Q: The target is YdjM, an uncharacterized protein from Bacillus subtilis: MLKKVILAAFILVGSTLGAFSFSSDASAKHVNGNITWYNGVGKKGSSGKKLGHWDCATKIGFDVPRNGTKIRAYAKAKPKKVITVYKNDVGRMPNAVLDVSPKAFKALGYPLSKGKVAGHYSY

The starting binder is an antibody Fv: VH: EVQLVQSGAEVKKPGSSVKVSCKASGGSFSDSVFSWVRQAPGQGLEWMGVIIIKFGSINYAQKFQGRVTITADESTSTAYMELSSLRSEDTAVYYCARGGVNSYGTDSWGQGTLVTVSS VL: NFMLTQPHSVSESPGKTVTISCTRSSGGPFKNLAQWYQQRPGSAPTTVIYEASKRPSGVPDRFSGSIDSSSNSASLTISGLKTEDEADYYCQSLDSSIDVEVFGGGTKLTVL

In silico complex, binder last:
């Protein structure tokens, strides 16, 4: 999937001038679903990396980004609290699409007791 | 390595229930995914259901909906499968299998528990 | 849901190579969601391939796995066949949208 926006162009019709426009898919992929947290910091992720506070797991069985990919995420109820995390793990997560550290989950604007939040991520 | 030890063989009458245990040692129980798989004599492997311990998430094969209950006890590191309303065709070896929540794969199989349903 | 279809049996001579297929009936491609299990008579299954092509520790490198996107199939390949490879082999996959695991019907490998 292309991550860049492609400008659309319109071709002139008849004897008058017009403008080119291109219409294409956005370059980023967008995923809606629950965001949860887990105690992965210090453990070896599926990529082989020792996980830090800003590493995350993506859901097994999706067309997910490669290891190391930068992910922008937010809770739908708090869309201005955007976090940046890096995909370095995967998870069997039937009710979530993204799993982040406790610190990263708090940065979405919630206490850990919330457990999961409806969210969005892109990459 | 995670090791899985299952409860012993059982002989049951039709209409009764059986509860098979699967005690895990090694690894992290909370990071485990336990699947229950059975095998009737001379037949292939048949998936019954799964529990994902971290989330308390349970899902059953449609064939067993309403008759199977999968549970776990973190304090004893033991997963359970209970099958009710037993019939003769439920005679099988019942396996537990374990994988990690952060990978797709089964890394351990229990030794199997033979359940014989006969009058 | 989908079904996984395997040949009922395959046979080959010691030292040769065999490939066991596992074809998904519908839905999207296999991706990395294929497992292979070996089961010798009277024994519990053991994992020989996970995530389509990875081997657990202790599994000989003559066992390999692959995906063919054009036929939507997974394959287990065993080279340098030994008589001890005679067993039943099961493929397995996941429908992650509903979190349901699916087994193939199994393939009996005979080493003649």
């Amino acid at each position: 999937m292309l991550k860049k926006v492609i400008l659309a162009a319109f071709i002139l019709v008849g004897s008058t001038l017009g403008a080119f426009s291109f219409s294409s898919d956005a370059s980023a992929k967008h995923v809606n679903g629950n965001i949860t947290w887990y105690n992965g910091v210090g453990k070896k992720g599926s990529s082989g990396k020792k996980l830090g506070h800003w590493d995350c797991a993506t859901k097994i069985g999706f067309d997910v980004p490669r290891n190391g990919t930068k992910i922008r995420a937010y809770a739908k109820a708090k869309p201005k609290k955007v976090i940046t995390v890096y995909k370095n793990d995967v998870g069997r997560m039937p009710n979530a699409v993204l799993d982040v550290s406790p610190k990263a989950f708090k940065a979405l604007g919630y206490p850990l007791s919330k457990g999961k939040v409806a969210g969005h991520y892109s990459y | 390595e995670v090791q899985l030890v299952q409860s012993g063989a059982e002989v049951k009458k039709p209409g009764s229930s059986v509860k098979v245990s699967c005690k895990a040692s090694g690894g992290s129980f909370s990071d485990s995914v336990f699947s229950w798989v059975r095998q009737a004599p001379g037949q292939g492997l048949e998936w019954m259901g799964v529990i994902i311990i971290k989330f308390g998430s349970i899902n059953y094969a449609q064939k067993f909906q309403g008759r199977v209950t999968i549970t776990a006890d973190e304090s004893t590191s033991t997963a359970y499968m209970e099958l009710s309303s037993l019939r003769s065709e439920d005679t099988a070896v019942y396996y537990c299998a374990r994988g990690g929540v952060n990978s797709y794969g089964t890394d351990s199989w229990g030794q199997g528990t033979l359940v014989t349903v006969s009058s | 849901n989908f079904m996984l279809t395997q040949p009922h049996s395959v046979s080959e001579s010691p030292g040769k190579t065999v490939t066991i297929s596992c074809t998904r009936s519908s839905g999207g491609p296999f991706k990395n969601l294929a497992q292979w299990y070996q089961q010798r008579p009277g024994s519990a299954p053991t994992t020989v391939i996970y995530e389509a092509s990875k081997r657990p520790s202790g599994v000989p490198d003559r066992f390999s796995g692959s995906i063919d996107s054009s036929s939507n199939s997974a394959s287990l390949t065993i080279s340098g066949l030994k008589t001890e490879d005679e067993a039943d082999y099961y493929c397995q996959s996941l429908d992650s949208s509903i979190d349901v695991e699916v087994f193939g019907g199994g393939t009996k490998l005979t080493v003649l």

Where do they meet?

A: The site includes the target's Asp89 to Gly91 strand, the Arg92 to Pro94 loop, Tyr38, Asp99 and the Ile60 to Phe62 loop. Binder residues carry H: or L: for the heavy or light chain, numbered sequentially along each; target residues have no prefix. Arg92 forms salt bridges with L:Asp99 and L:Glu101 and a backbone hydrogen bond with H:Val101, while H:Lys54 pairs with Asp99. All structures and binding effects here, however plausible, are computed rather than measured.

Q: What does H:Val101Tyr/L:Glu101Pro do?

A: Predicted binding is about the same, so the starting design remains the parent, the best so far. The tyrosine keeps the backbone bond to Arg92, reaches Tyr38 and Gly91, and hydrogen-bonds to Asp99. The proline gives up a salt bridge to Arg92, so gains and losses may cancel.

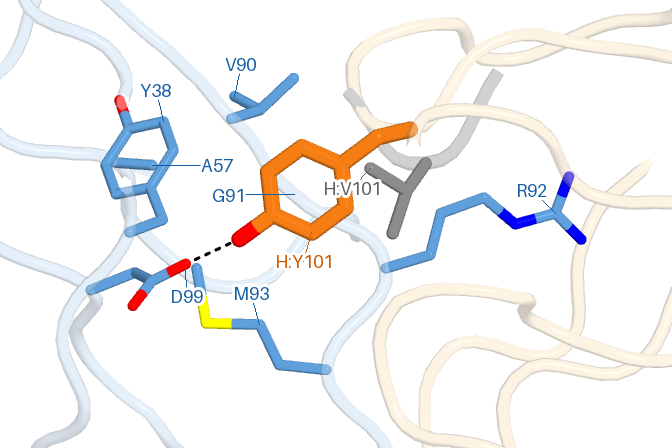
H:Val101Tyr near Tyr38, Arg92 and Asp99, with the old side chain gray, the new one orange and target residues blue. The close-ups each come from a single predicted structure, whose polar contacts are dashed; a bond that most other predictions lack is treated as absent in the text.

Q: And H:Phe55Tyr/L:Pro29Ser?

A: Computed binding hardly moves, and the parent stays. H:Phe55 rests against Met93 and Pro94, whereas the more polar tyrosine keeps only Pro94. Neither residue at L:29 makes a lasting contact.

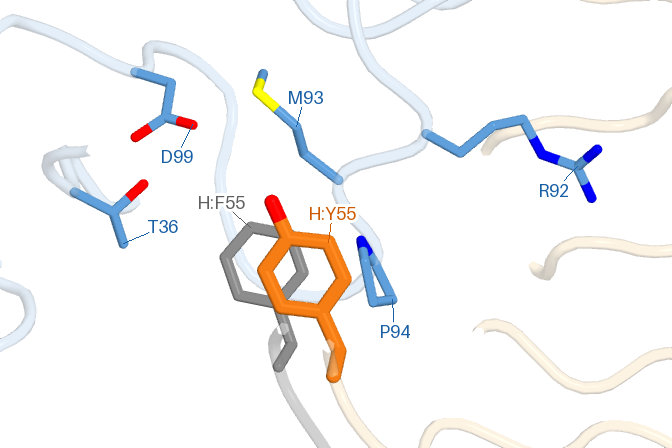
H:Phe55Tyr beside Met93 and Pro94.

Q: What about H:Asp31Glu/H:Ser57Trp?

A: This candidate is predicted to strengthen binding slightly and becomes the parent. The longer glutamate forms a salt bridge with Lys43, which aspartate only grazes, and the broad tryptophan ring lies against Pro94. Either could account for the gain.

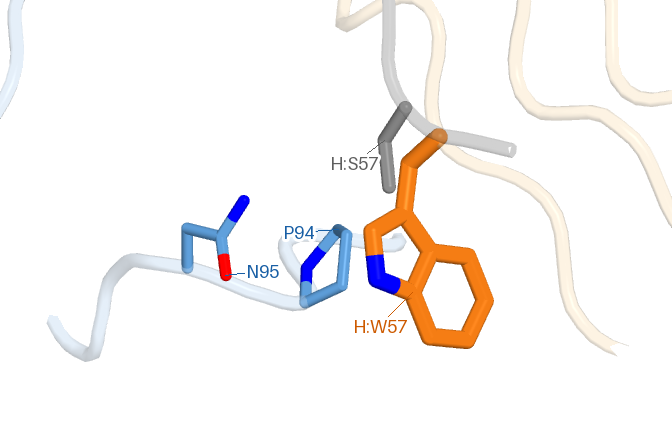
H:Ser57Trp beside Pro94 and Asn95.

Q: How does H:Lys54Trp/H:Phe55Asp/L:Lys31Ser/L:Leu33His fare?

A: Predicted binding is far weaker, and the parent is kept. No reliable binding arrangement emerges, so the new contacts are unknown. Removing the lysine that pairs with Asp99 and the nonpolar side chains against Pro94 and Gly61 could each contribute.

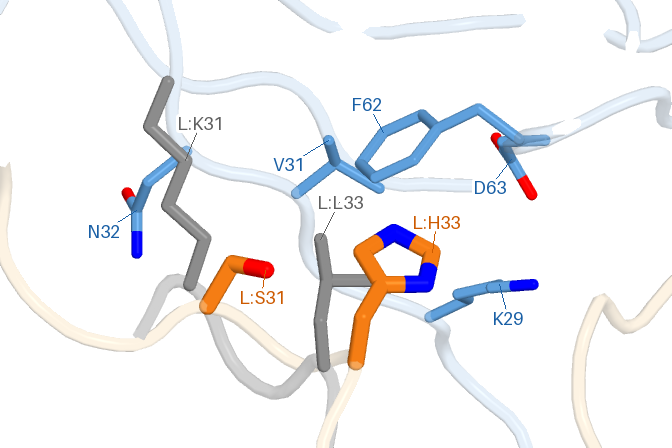
L:Leu33His/L:Lys31Ser near target Lys29, Phe62 and Asp63, with the old binder laid onto the new pose.

Q: And H:Ile52Phe/H:Phe55Glu/H:Trp57Met?

A: Computed binding goes down sharply, so these are dropped. Again the binder cannot be placed with confidence. In the parent all three residues touch Pro94, and H:Ile52 also meets Arg92. Reshaping this nonpolar cluster while adding a charge plausibly spoils its fit.

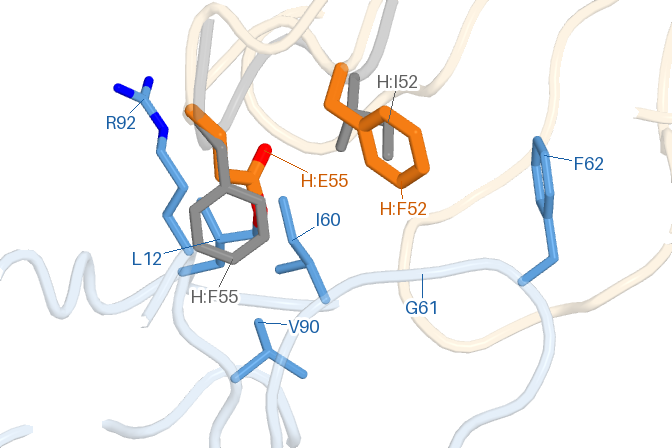
H:Phe55Glu/H:Ile52Phe near Ile60, Phe62 and Arg92, with the old binder laid onto the new pose.

Q: What happens with H:Ile52Glu/H:Lys54Arg/L:Lys54Asn/L:Ser96Thr?

A: The set is predicted to weaken binding and is not kept. H:Arg54 retains the Asp99 salt bridge and adds hydrogen bonds to Thr36 and the Trp37 backbone. However, H:Glu52 trades Arg92 for Asn95, and L:Thr96 leaves Gly61 for Lys59 and Phe62; L:54 stays out of steady contact. The binder shifts and loses its bonds to the Val90 and Arg92 backbones, which may outweigh the additions.

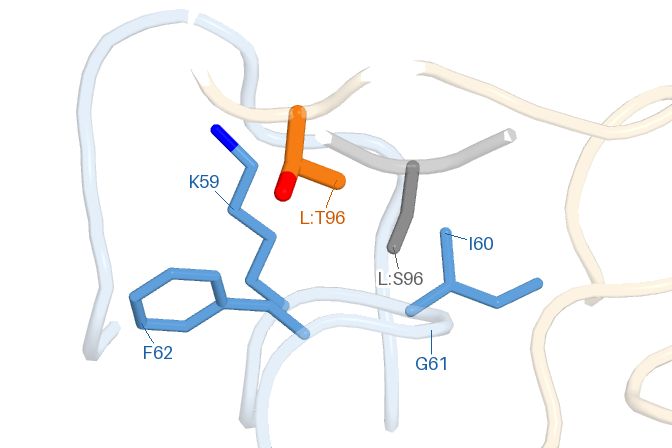
L:Ser96Thr beside Lys59, Gly61 and Phe62.

Q: What about H:Glu31Ser/H:Trp57Ser/H:Ser103Ile?

A: Predicted binding is essentially unchanged, leaving the parent in place. The Lys43 salt bridge and the tryptophan's contact with Pro94 both go, suggesting neither is essential. H:Ile103, like the serine before it, only brushes Ile60 and Val90.

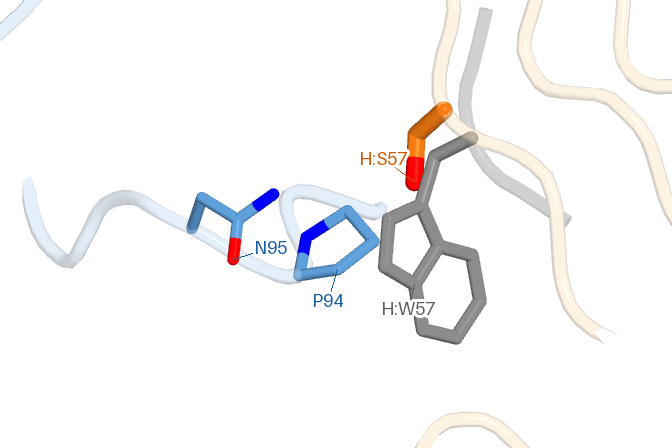
H:Trp57Ser beside Pro94 and Asn95.

Q: And H:Asn102Ser/L:Ser53Thr?

A: Computed binding stays about level, and the parent stands. The shorter serine loses asparagine's hydrogen bond to the Val90 backbone, apparently at little cost. L:53 has no steady contact either way.

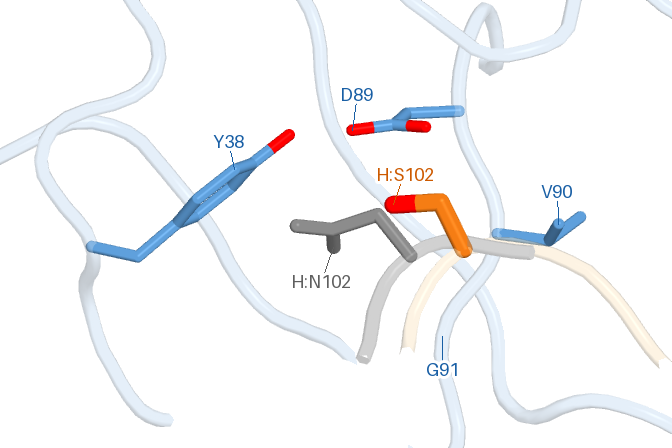
H:Asn102Ser near Tyr38, Asp89 and Val90.

Q: What does H:Trp57Ser/H:Gly100Leu/H:Ser103Thr do?

A: It makes little difference to predicted binding and is not carried forward. H:Ser57 still touches Pro94, H:Leu100 finds no partner, and H:Thr103 only skims Ile60. The added bulk in the heavy chain's third binding loop makes no firm contact of its own.

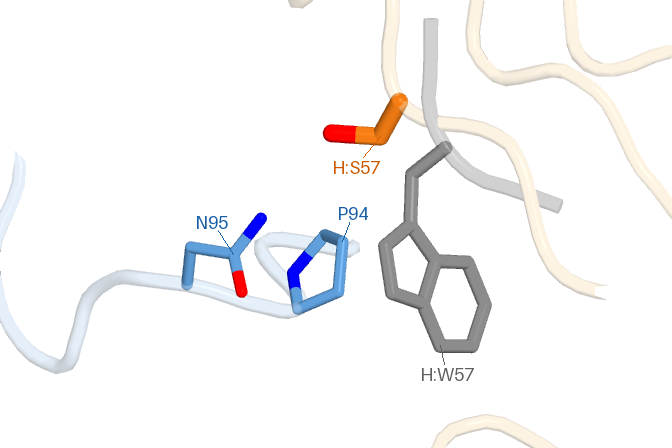
H:Trp57Ser with Pro94 and Asn95.

Q: How about H:Lys54Arg/H:Asn102His/H:Ser103Gly?

A: Predicted binding is far stronger, making this the new parent. H:Arg54 keeps the Asp99 salt bridge, and its guanidinium group can donate more hydrogen bonds than lysine's tip, here reaching the Trp37 backbone. H:His102 gives up the Val90 bond to lie against Tyr38 and hydrogen-bond to Asp99. H:Gly103 now bonds to Val90, backbone to backbone, perhaps because glycine lets the loop approach the strand closely. The three arrive together, so none earns the credit alone.

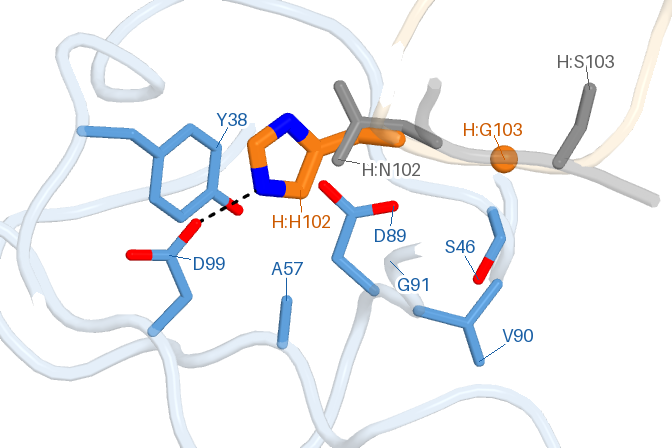
H:Asn102His/H:Ser103Gly near Tyr38, Val90 and Asp99.

Q: And H:Trp57Ser/H:Ile58Thr/H:His102Ser/H:Gly103Ser?

A: Computed binding falls steeply, and the parent is retained. H:Ser102 loses Tyr38 and Asp99, and H:Ser103 loses the Val90 backbone bond. Contact with Pro94 thins, while H:58 remains uninvolved. H:Arg54 is still present but lets go of Trp37, so the arginine seems insufficient without suitable residues at H:102 and H:103.

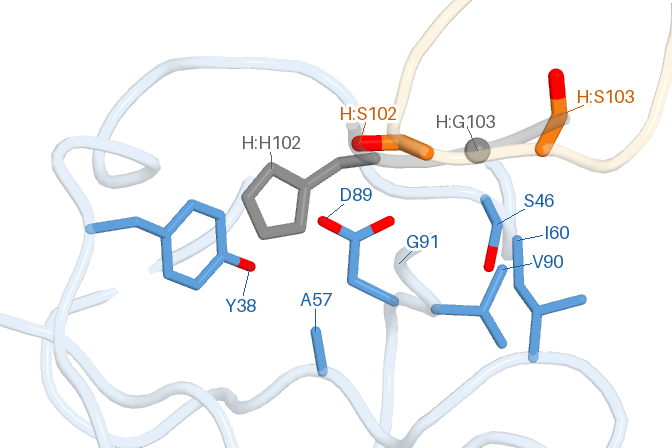
H:His102Ser/H:Gly103Ser near Tyr38, Asp89 and Val90.

Q: What happens with H:Trp57Ser/H:His102Arg/H:Gly103Pro/L:Lys31Gly?

A: Predicted binding roughly matches that of the parent, which stays. Proline, lacking an amide hydrogen, loses the Val90 bond, and the smaller residues at H:57 and L:31 pull back from Pro94 and Phe62. H:Arg102 may compensate: it lies along Tyr38 and Gly91, forms salt bridges with Asp89 and Asp99, and bonds to the Val90 backbone itself.

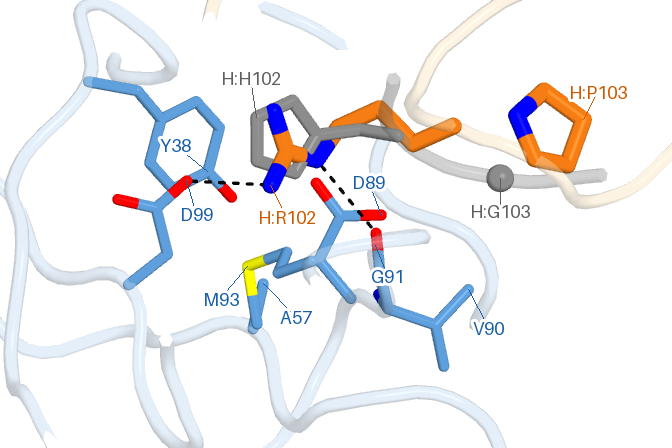
H:His102Arg/H:Gly103Pro near Tyr38, Asp89, Val90 and Asp99.

Q: What about H:Trp57Ser/H:Gly100Lys/H:Gly105Lys/L:Pro29Ser?

A: Computed binding goes up slightly, and this candidate becomes the parent. Neither lysine steadily engages the target, H:Ser57 only grazes Pro94, and L:Ser29 loses proline's contact with Phe62. L:Glu101 settles against Arg92, but the contacts do not clearly explain the gain.

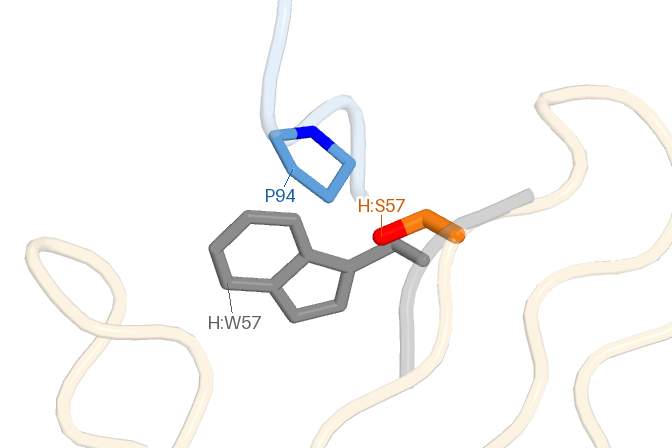
H:Trp57Ser beside Pro94.

Q: And H:Val101Asp/L:Glu101Leu?

A: The pair is predicted to weaken binding greatly and is discarded. Leucine removes a salt bridge to Arg92. H:Asp101 keeps the backbone bond but does not replace that bridge, and it brings negative charge toward the target's acidic patch. Since losing L:Glu101 is tolerated alongside H:Tyr101 in an earlier candidate, the cost may come from the aspartate or from the lack of compensating contacts.

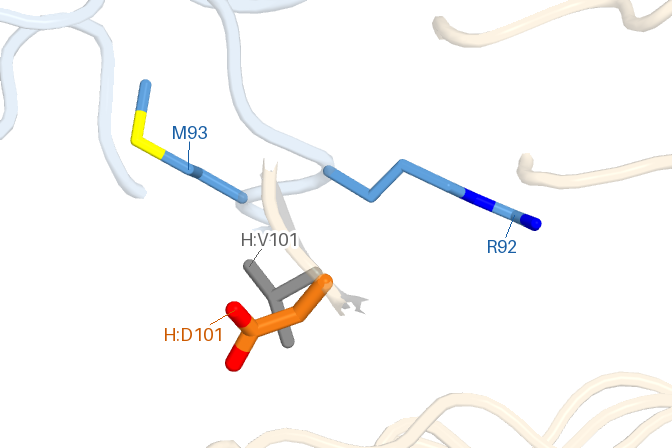
H:Val101Asp beside Arg92 and Met93.

Q: How does H:Val33Ile/H:His102Asn/H:Gly103Thr/L:Glu101Asp fare?

A: Predicted binding is weaker, so the parent holds. H:Ile33 still touches Arg92, and L:Asp101 preserves the salt bridge. H:Asn102 bonds to Asp89 but loses Tyr38 and Asp99, H:Thr103 loses Val90, and H:Arg54 releases Trp37. Those losses seem the likelier cause, though no substitution is isolated.

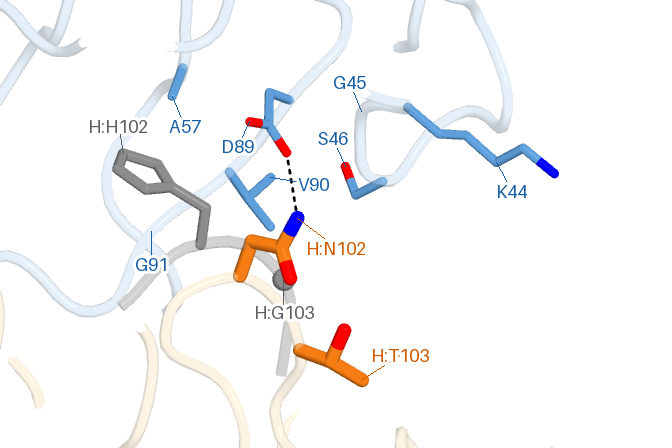
H:His102Asn/H:Gly103Thr near Ser46, Asp89 and Val90.

Q: Which design is best overall?

A: The parent carrying H:Asp31Glu/H:Lys54Arg/H:Gly100Lys/H:Asn102His/H:Ser103Gly/H:Gly105Lys/L:Pro29Ser, with H:57 back to serine. Its predicted binding is far stronger than the starting design's, and its interface is modelled with confidence.

Its sequence is: VH: EVQLVQSGAEVKKPGSSVKVSCKASGGSFSESVFSWVRQAPGQGLEWMGVIIIRFGSINYAQKFQGRVTITADESTSTAYMELSSLRSEDTAVYYCARGKVHGYKTDSWGQGTLVTVSS VL: NFMLTQPHSVSESPGKTVTISCTRSSGGSFKNLAQWYQQRPGSAPTTVIYEASKRPSGVPDRFSGSIDSSSNSASLTISGLKTEDEADYYCQSLDSSIDVEVFGGGTKLTVL

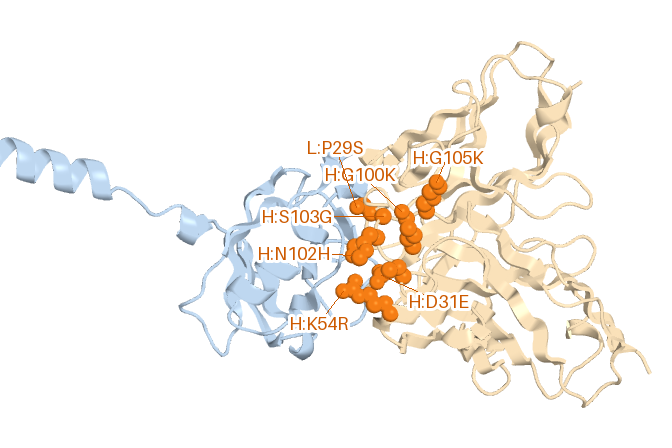
The whole final complex, with the target pale blue, the binder pale orange and side chains that differ from the start as orange spheres.

Q: What does this target want from a binder?

A: The predictions favor hydrogen-bond donors facing the patch of Tyr38, Asp89 and Asp99. That means arginine at H:54 together with histidine at H:102 and glycine at H:103, whose backbone pairs with Val90. Arginine and proline at H:102 and H:103 appear to serve about as well.

Around Arg92, they favor keeping acidic L:Asp99 and L:Glu101, the backbone bond from H:101, and nonpolar H:Val33, H:Ile52 and L:Leu94. An aromatic residue at H:55 suits the Met93 and Pro94 surface, while H:Tyr104 and L:Leu33 cover Ile60. H:31 and H:57 look forgiving.

They disfavor candidates that put acids at H:52, H:55 or H:101, or that replace the histidine and glycine pair with small polar residues, though each of these lessons is inferred from substitutions made in combination.